The surface this nanobody covers centres on a short strand of the target, with a helix on either side and loops nearby. One helix offers leucine and aromatic side chains, while the other mixes valine with charged residues. The target is LPXK, a probable mitochondrial tetraacyldisaccharide 4'-kinase from Arabidopsis thaliana.

Here is the target sequence: IASSLYGVALQIRRSLYRYSLLQKHRLPVPVISVGNLSWGGNGKTPMVEYISQFLVDSGLTPLILTRGYAGGDEVKMLERHLRGGPVKIGVGANRAATAALFLDKYGCVDSSSLRSFFDLHERAQVWTISEKIGCIILDDGMQHWSLSRDLEIVMLNGLNPWGNGHLMPHGPLREPLLALERADVAVVHHVDLITKQSLRDIENMIQGFKKSIPIFYSKMVPKYLFDVKNARSHVALEALRCASVLCVSAIGSADAFVKSIEMTGAHYVDRLDFSDHHLFEAEDVETMSRRAKGLEHKSNCKPIIVVTEKDYDRDPEILKCLDSYTVLVLCSELQITPILETDVDSFNYTLMKALAAKFYVSS

And here is the starting binder: QVQLVESGGGVVQPGRSLRLSCAASGFTFSEVAMAWYRQAPGKQRELVAFISSGGDWTNYADSVKGRFTISRDNSKNTMYLQMNSLKPEDTAVYYCARVAVMEVSGKYRVFDYWGQGTQVTVSS

Structure prediction before any mutation:
């Protein structure tokens, strides 16, 4: 009953916007929305980071808009990854108001400059980086209908794209699957963890709602580690080869994390799994130490403790209490995985083409 | 209509404690970050403490770190400031403020509503 009432409320809201009965705010720079249809890790935050870095590398300064939800792990990680660069990350419940205030504070790139930027980029010429905001990215923006967007990207968790098929509270869906009609691009995440048949099933379902929608694929790829006592350190994955490793995590995908470590060539891999979102405490540090001592005795070498970025960002200081052991944080990046050998340039081209269209339709 | 009402101020001796409260109404409190400001006589308003909408991120002025604790109870639409080890230089009018917009870095914050303030006086 509650799910049915929620679904009716969404339909009414959609109809109000469809018939132009509620005013949407149009912003003077391109707007990309990255969102999902269901709860859970769909690769949304890594995609926001990917797009942000691509825009910076192309010479535009992005503004990421988020509500800054409780838990904060992903916003903390995003900030740590983007720190030192030009990206702005704005927090506010009213995305339009946040956008307006940041555009006023930092300035925005004017229309003629943006048009020139997109013209030059298509000719593979380098654009000079501007400190003014040139693009806005709505983090978790699909359900935030008050802002016009120029590109709607929908992330789908390849491991569980549809949940049980029901809206909240009876299932994980935030909107009916028909909402895929609003998507300009779909991205299936975790494609390295699903079968080819599952991927085909997901593609068929998506295309059932929007036949010509571009579908891209992504996965998380381990890249390096850093020492918790020196977040600026850079340790190659090869440092784990032939090592004894204790994997410690409080995430929903502990198996995927452990498998990533096993693939580095570690000699001995043990694990200590906590419940998702668990905040480590002094008692947990003692447990980690005791488990590491056990592994040390069994393997005749001192183990390396490895944690996830989410666990580090929850409380960076608690892990420094493991004085007797090296504690490393595994850092991974989102990678666009091509279909039929097409490369990442196809996704990036699709992104830029969609944003450029904002400036060529008007006379 | 947005309202922010501070309470809990008073006159105390140095080294004592006070707890300030800010009752919020007219908006969805749980979705908004909040802050405490203070203004001593003849001085500019200064940020004392900040708390995110979920309560999981806090920040303090250097002058109050370790002595003051900001908290919130979203079920009661109330923000708190526990002030311990009070000093005469903490004497000020304390204001509750609503954050309209903030940068994650903390370098940019905009406040759109303020309470009327509550006086805290620390004297022997």
């Amino acid at each position: 009953i509650a799910s049915s009432l929620y679904g009716v409320a969404l339909q009414i809201r959609r109809s109000l916007y469809r018939y132009s009965l509620l005013q949407k705010h149009r912003l003077p720079v391109p707007v990309i929305s990255v969102g999902n249809l269901s709860w859970g890790g769909n690769g949304k935050t890594p995609m926001v980071e990917y797009i942000s870095q691509f825009l910076v590398d192309s010479g535009l300064t992005p503004l990421i808009l988020t509500r800054g939800y409780a838990g904060g792990d992903e916003v903390k990680m995003l900030e740590r990854h983007l720190r030192g660069g030009p990206v702005k990350i704005g927090v506010g419940a009213n995305r339009a108001a946040t956008a307006a205030l940041f555009l006023d504070k930092y300035g925005c790139v004017d229309s003629s400059s943006l048009r020139s930027f997109f013209d030059l980029h298509e000719r593979a010429q380098v654009w000079t980086i501007s400190e003014k905001i040139g693009c806005i990215i709505l983090d978790d923006g699909m359900q935030h209908w008050s802002l016009s967007r120029d590109l709607e990207i929908v992330m789908l968790n390849g491991l569980n794209p549809w949940g049980n098929g029901h809206l909240m509270p009876h299932g994980p869906l935030r909107e009916p699957l028909l909402a895929l009609e609003r998507a300009d691009v779909a991205v299936v995440h975790h494609v390295d963890l699903i079968t080819k048949q599952s991927l085909r099933d997901i593609e068929n379902m998506i295309q059932g709602f929007k036949k010509s929608i571009p579908i891209f694929y992504s996965k998380m790829v381990p890249k390096y580690l850093f020492d918790v006592k020196n977040a600026r350190s850079h340790v190659a994955l090869e440092a784990l080869r032939c090592a004894s490793v204790l994997c410690v995590s409080a995430i929903g995908s502990a198996d995927a994390f452990v498998k990533s470590i096993e693939m580095t060539g570690a000699h001995y891999v043990d694990r200590l799994d906590f419940s998702d979102h668990h905040l480590f405490e002094a008692e947990d540090v003692e447990t980690m130490s005791r488990r590491a001592k056990g592994l040390e005795h069994k393997s005749n070498c001192k183990p390396i403790i490895v944690v996830t970025e989410k666990d580090y960002d929850r409380d960076p200081e608690i892990l420094k209490c493991l004085d007797s052991y090296t504690v490393l944080v595994l850092c991974s990046e989102l990678q666009i995985t091509p279909i039929l050998e097409t490369d990442v340039d196809s996704f990036n081209y699709t992104l830029m083409k969609a944003l450029a269209a904002k400036f060529y339709v008007s006379s | 209509q947005v309202q922010l009402v501070e309470s809990g101020g008073g006159v105390v001796q140095p080294g004592r404690s006070l707890r300030l409260s800010c009752a919020a109404s007219g908006f969805t409190f749980s979705e908004v970050a909040m802050a405490w400001y203070r203004q001593a006589p003849g001085k500019q308003r200064e940020l004392v403490a900040f708390i995110s909408s979920g309560g999981d991120w806090t920040n303090y002025a250097d002058s109050v770190k370790g002595r003051f604790t900001i908290s919130r109870d979203n079920s009661k639409n109330t923000m708190y400031l526990q002030m311990n080890s009070l000093k005469p230089e903490d004497t000020a009018v304390y204001y509750c403020a609503r954050v309209a917009v903030m940068e994650v870095s903390g370098k940019y914050r905009v406040f759109d509503y303020w309470g009327q303030g509550t006086q805290v006086t620390v004297s022997s």

All the structures and binding outcomes we will see are computed rather than measured. Residues are numbered sequentially along each chain, with no antibody numbering scheme.

The binder's CDR3 loop makes backbone hydrogen bonds to the target strand at I89 and V91, and rests against the helix running through T98 to Y106. From CDR1, E31 forms a salt bridge with target R67. Each variant is built on, and compared with, the best design so far, which we will call the working design.

## E103->N + V104->E

In the E103->N + V104->E variant, the binder's predicted hold on the target is far weaker. Beforehand, E103 in CDR3 lies against target F102 and Y106 and hydrogen bonds to the latter, while binder V104 touches target V75, E79 and I89. Afterwards, the binder cannot be placed reliably. Shortening 103 may break its hydrogen bond, and a glutamate at 104 may repel target E79, but we cannot separate the two effects. Neither replacement is kept.

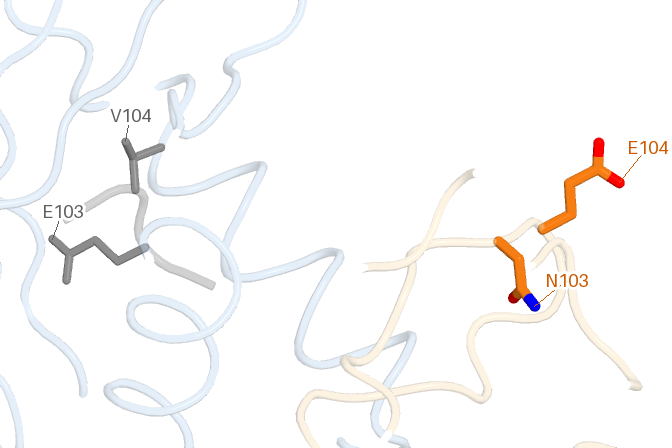
E103->N + V104->E, with old side chains in gray and new ones in orange; target residues, blue in other close-ups, are too distant to be drawn. Each close-up shows one of several predicted models, with close polar atoms joined by dashes; the text counts only contacts that most of the models share.

## V32->Y + V104->T

Per the model, V32->Y + V104->T probably boosts affinity for the target. In CDR1, V32 has no lasting contact, whereas the longer tyrosine reaches target A93. Threonine at 104 keeps the packing and backbone hydrogen bond with target I89, but gives up V75 and E79. The new aromatic contact could explain the gain, though neither replacement is tested alone. Both enter the working design.

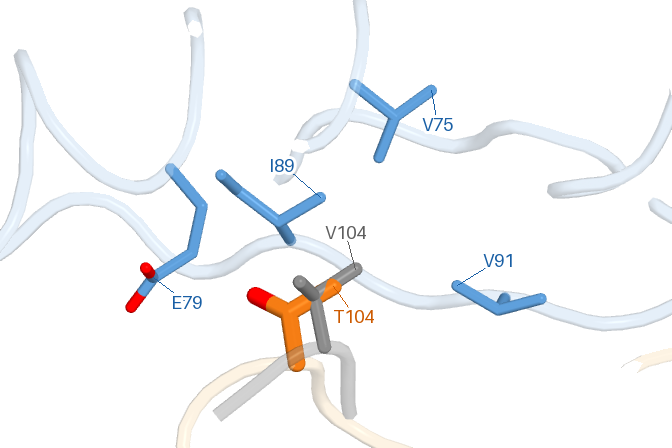
V104->T beside target V75, E79, I89 and V91.

## E103->M

The model suggests that E103->M leaves affinity far lower than before. Glutamate both packs against the target's F102 and Y106 and accepts a hydrogen bond from Y106; with methionine, no dependable binding arrangement emerges. Methionine has similar reach but is a poor acceptor, so the carboxylate seems to matter even among these aromatic rings. E103 stays.

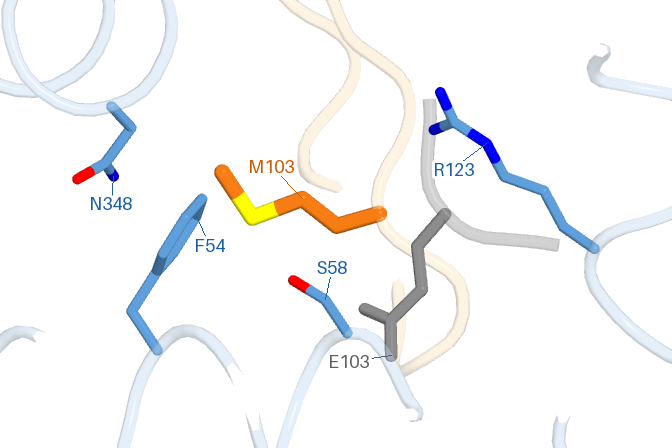
E103->M, with the old binder overlaid on the new pose, near target F54, S58, R123 and N348.

## T104->L

T104->L is worth a look, because it hardly moves predicted binding. Leucine retains threonine's interactions with target I89 and also reaches E79 and V91. Elsewhere, binder S53 and D56 gain contacts along the target's G68 to G71 stretch, while binder Y108 loses its hydrogen bond to target L101 and binder V110 slips off that residue. These changes may cancel out. We keep threonine.

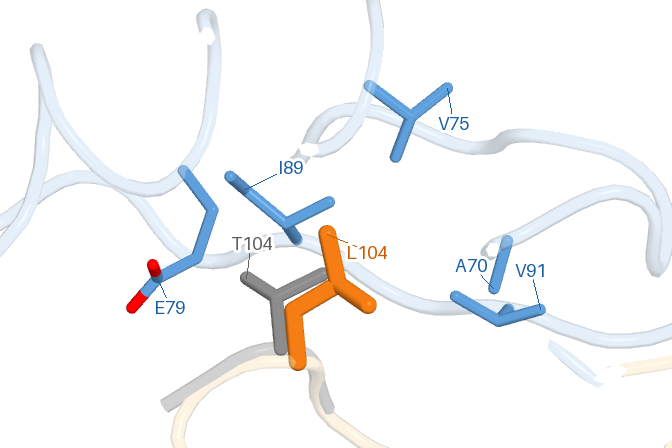
T104->L in an overlay with target A70, V75, E79, I89 and V91.

## T104->R

For T104->R, predicted affinity is severely compromised. Threonine sits against target I89, backbone bonded to backbone, but with arginine the model cannot settle on a placement. You might expect a salt bridge with nearby target E79. However, target V75 and K76 are also close, and a long, positive side chain may be hard to accommodate among them. Threonine remains.

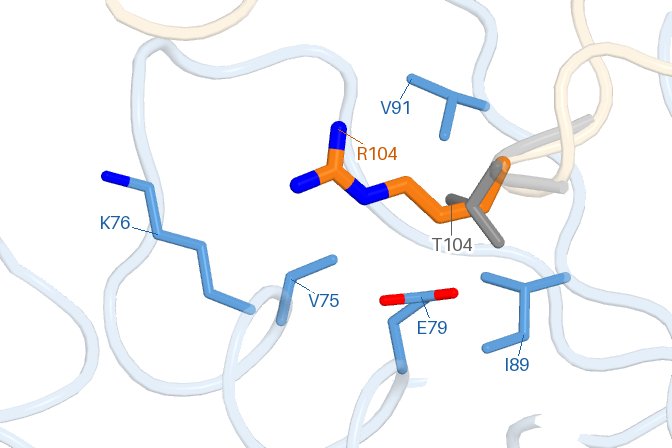
T104->R among target V75, K76, E79, I89 and V91.

## Y108->F

Computed affinity following Y108->F turns out essentially unchanged. This CDR3 tyrosine lies across target L101, F102 and K105 and hydrogen bonds to the L101 backbone. Phenylalanine loses that bond but preserves the packing, and contacts appear elsewhere, including a salt bridge from binder D56 to target K76. The ring seems to matter more than its hydroxyl. The working design keeps tyrosine.

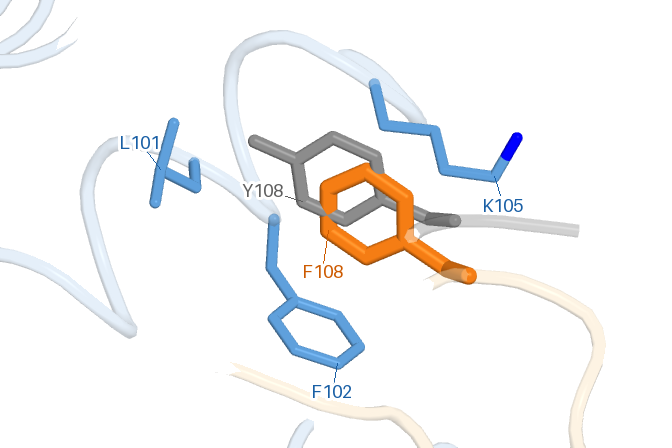
Y108->F in an overlay with target L101, F102 and K105.

## A100->K

In the A100->K variant, the binder's modelled hold on the target is stronger. The small CDR3 alanine only grazes target V91, G92, A93 and T98. Lysine reaches target L101, plausibly using the hydrocarbon part of its side chain, since no salt bridge appears. Binder W57 also gains contact with target K76, and binder T104 with target E79. We carry K100 forward.

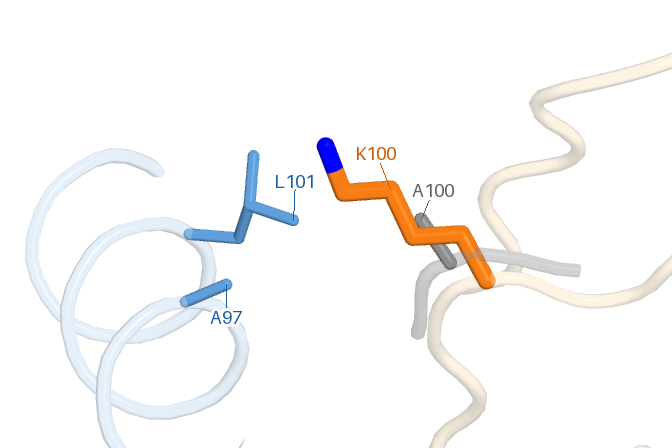
A100->K next to target A97 and L101.

## Y108->H

Per the model, Y108->H probably lowers affinity a great deal. Tyrosine covers target L101, F102 and K105, whereas histidine yields no trustworthy complex. Recall that phenylalanine is tolerated here. The likely requirement is a broad, hydrophobic ring, which the smaller, more polar histidine does not supply. Y108 stays.

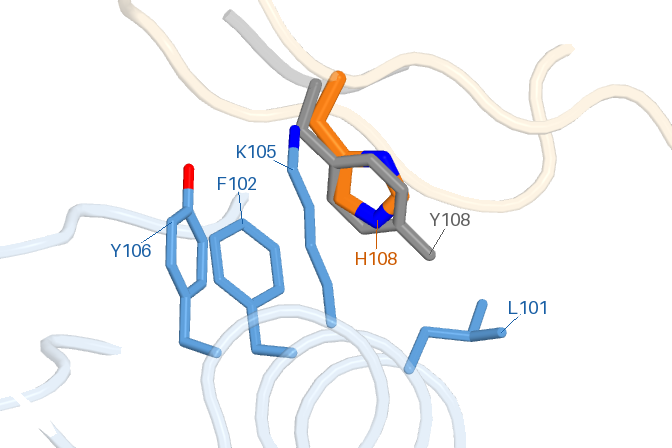
Y108->H with target L101, F102, K105 and Y106.

## V101->Y

The model suggests that V101->Y leaves affinity much lower than before. This CDR3 valine nestles against T98, L101 and F102 on the target helix. With tyrosine, the binder's position becomes uncertain. A compact side chain probably fits where a large ring would push the loop away, so the working design retains valine.

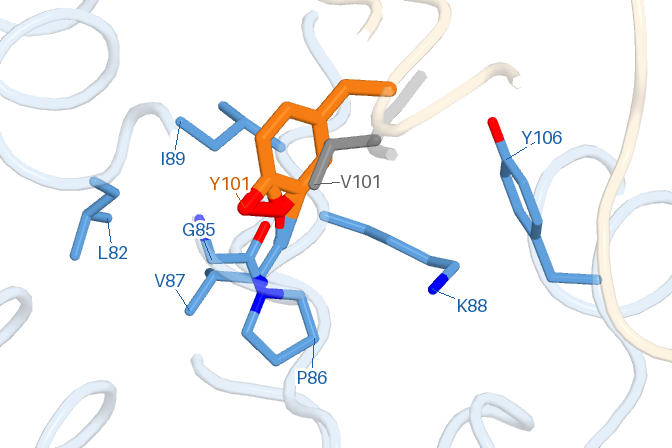
V101->Y, with the old binder overlaid on the new pose, near target residues including L82, K88, I89 and Y106.

## M102->L

M102->L deserves a look, because it impairs predicted binding. Methionine, in CDR3, makes a backbone hydrogen bond with target V91. Leucine keeps that bond and adds packing against V91, while binder W57 loses contact with target K76. That loss may contribute, but the local contacts do not explain the decline. Leucine is not carried forward.

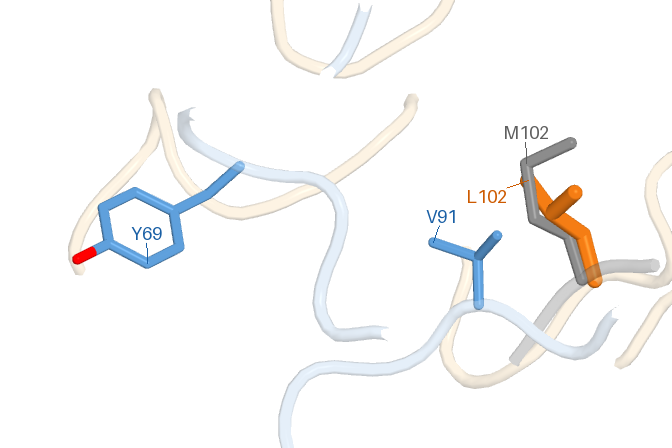
M102->L beside target Y69 and V91.

## M102->W

For M102->W, predicted affinity is greatly improved. Tryptophan preserves methionine's backbone bond to target V91 and adds packing against the same residue. Leucine does that too, so simply touching V91 cannot be the explanation. Perhaps the broad, flat indole covers more of the strand's surface. W102 joins the working design.

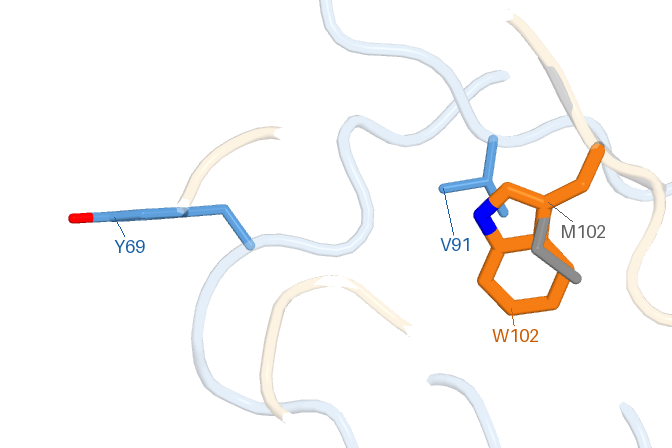
M102->W beside target Y69 and V91.

## Y32->M + T104->W

Computed affinity following Y32->M + T104->W turns out far lower. Methionine loses the tyrosine's contact with target A93. Tryptophan keeps threonine's partners, target E79 and I89, and spreads onto V75, K76 and V91. Meanwhile, in CDR2, W57 loses target V75 and K76, and binder D56 trades its backbone hydrogen bond to K76 for a salt bridge. The indole may be crowding out CDR2, but either replacement could be responsible. Neither is kept.

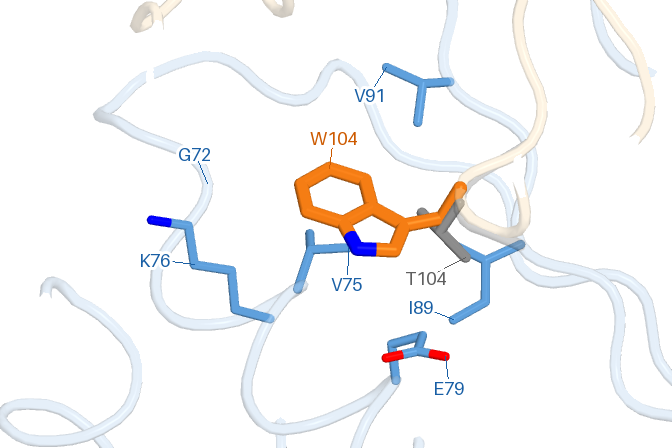
T104->W among target G72, V75, K76, E79, I89 and V91.

## E31->W

In the E31->W variant, the binder's expected hold on the target is about the same. The CDR1 glutamate's salt bridge with target R67 gives way to tryptophan packing against target Y69. This target loop offers both a charged and an aromatic partner, apparently of similar value. We stay with E31.

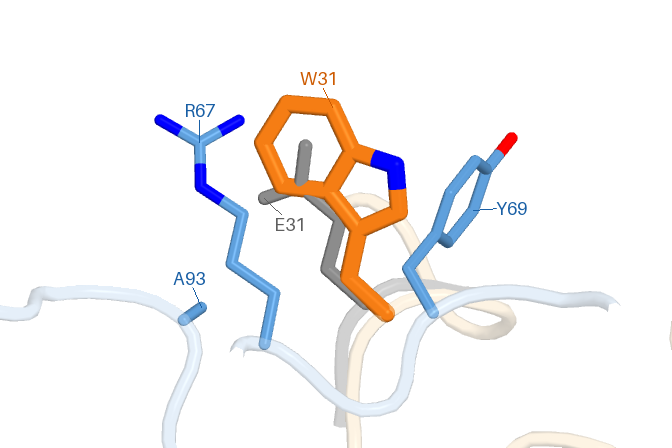
E31->W with target R67, Y69 and A93.

## W102->Y

Per the model, W102->Y probably lowers affinity for the target. Both residues pack against target V91 and bond to its backbone, though tyrosine's smaller ring may cover it less well. Elsewhere, binder V101 loses target F102, and binder D56 again exchanges its backbone hydrogen bond to target K76 for a salt bridge. Tryptophan stays.

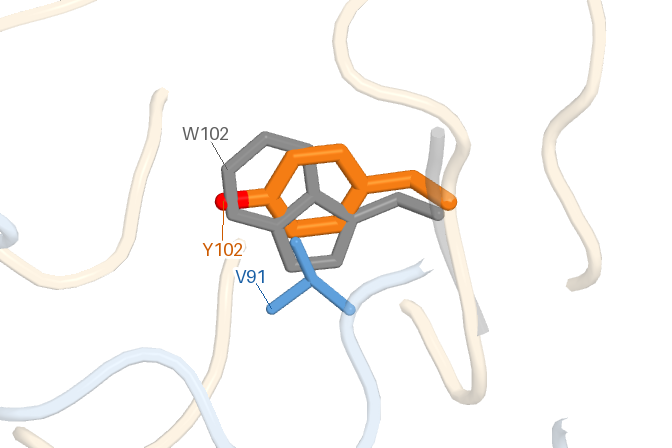
W102->Y next to target V91.

## The design and its target

The best design overall carries V32->Y + A100->K + M102->W + V104->T. It is predicted to bind far better than the start, with a confidently modelled interface.

Here is its sequence: QVQLVESGGGVVQPGRSLRLSCAASGFTFSEYAMAWYRQAPGKQRELVAFISSGGDWTNYADSVKGRFTISRDNSKNTMYLQMNSLKPEDTAVYYCARVKVWETSGKYRVFDYWGQGTQVTVSS

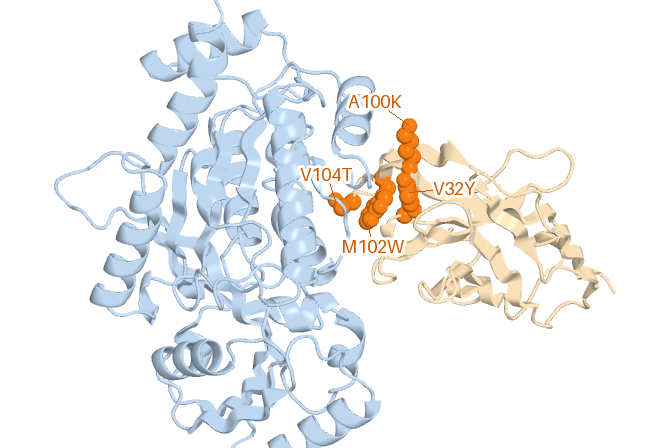
The whole final complex, with the target in pale blue, the binder in pale orange and side chains that differ from the start as orange spheres.

So what does this target want? The predictions favor a CDR3 that pairs its backbone with target I89 and V91 while covering the neighbouring helix. Along the strand, they favor tryptophan at binder position 102 and a modest, uncharged residue such as threonine or leucine at 104. Against the helix, the preferred binder residues are lysine at 100, compact valine at 101, hydrogen-bonding glutamate at 103, and tyrosine or phenylalanine at 108.

Around that core, binder D56 and W57 rest on the target's other helix, and binder position 31 accepts glutamate or tryptophan. Binder Y32 reaches target A93, although its benefit is seen only together with binder T104.

The predictions argue against methionine at binder position 103, arginine at 104, histidine at 108 and a bulky tyrosine at 101, and against leucine or tyrosine at 102. Asparagine at 103, methionine at 32, and glutamate or tryptophan at 104 also call for caution, though each appears only as part of a pair.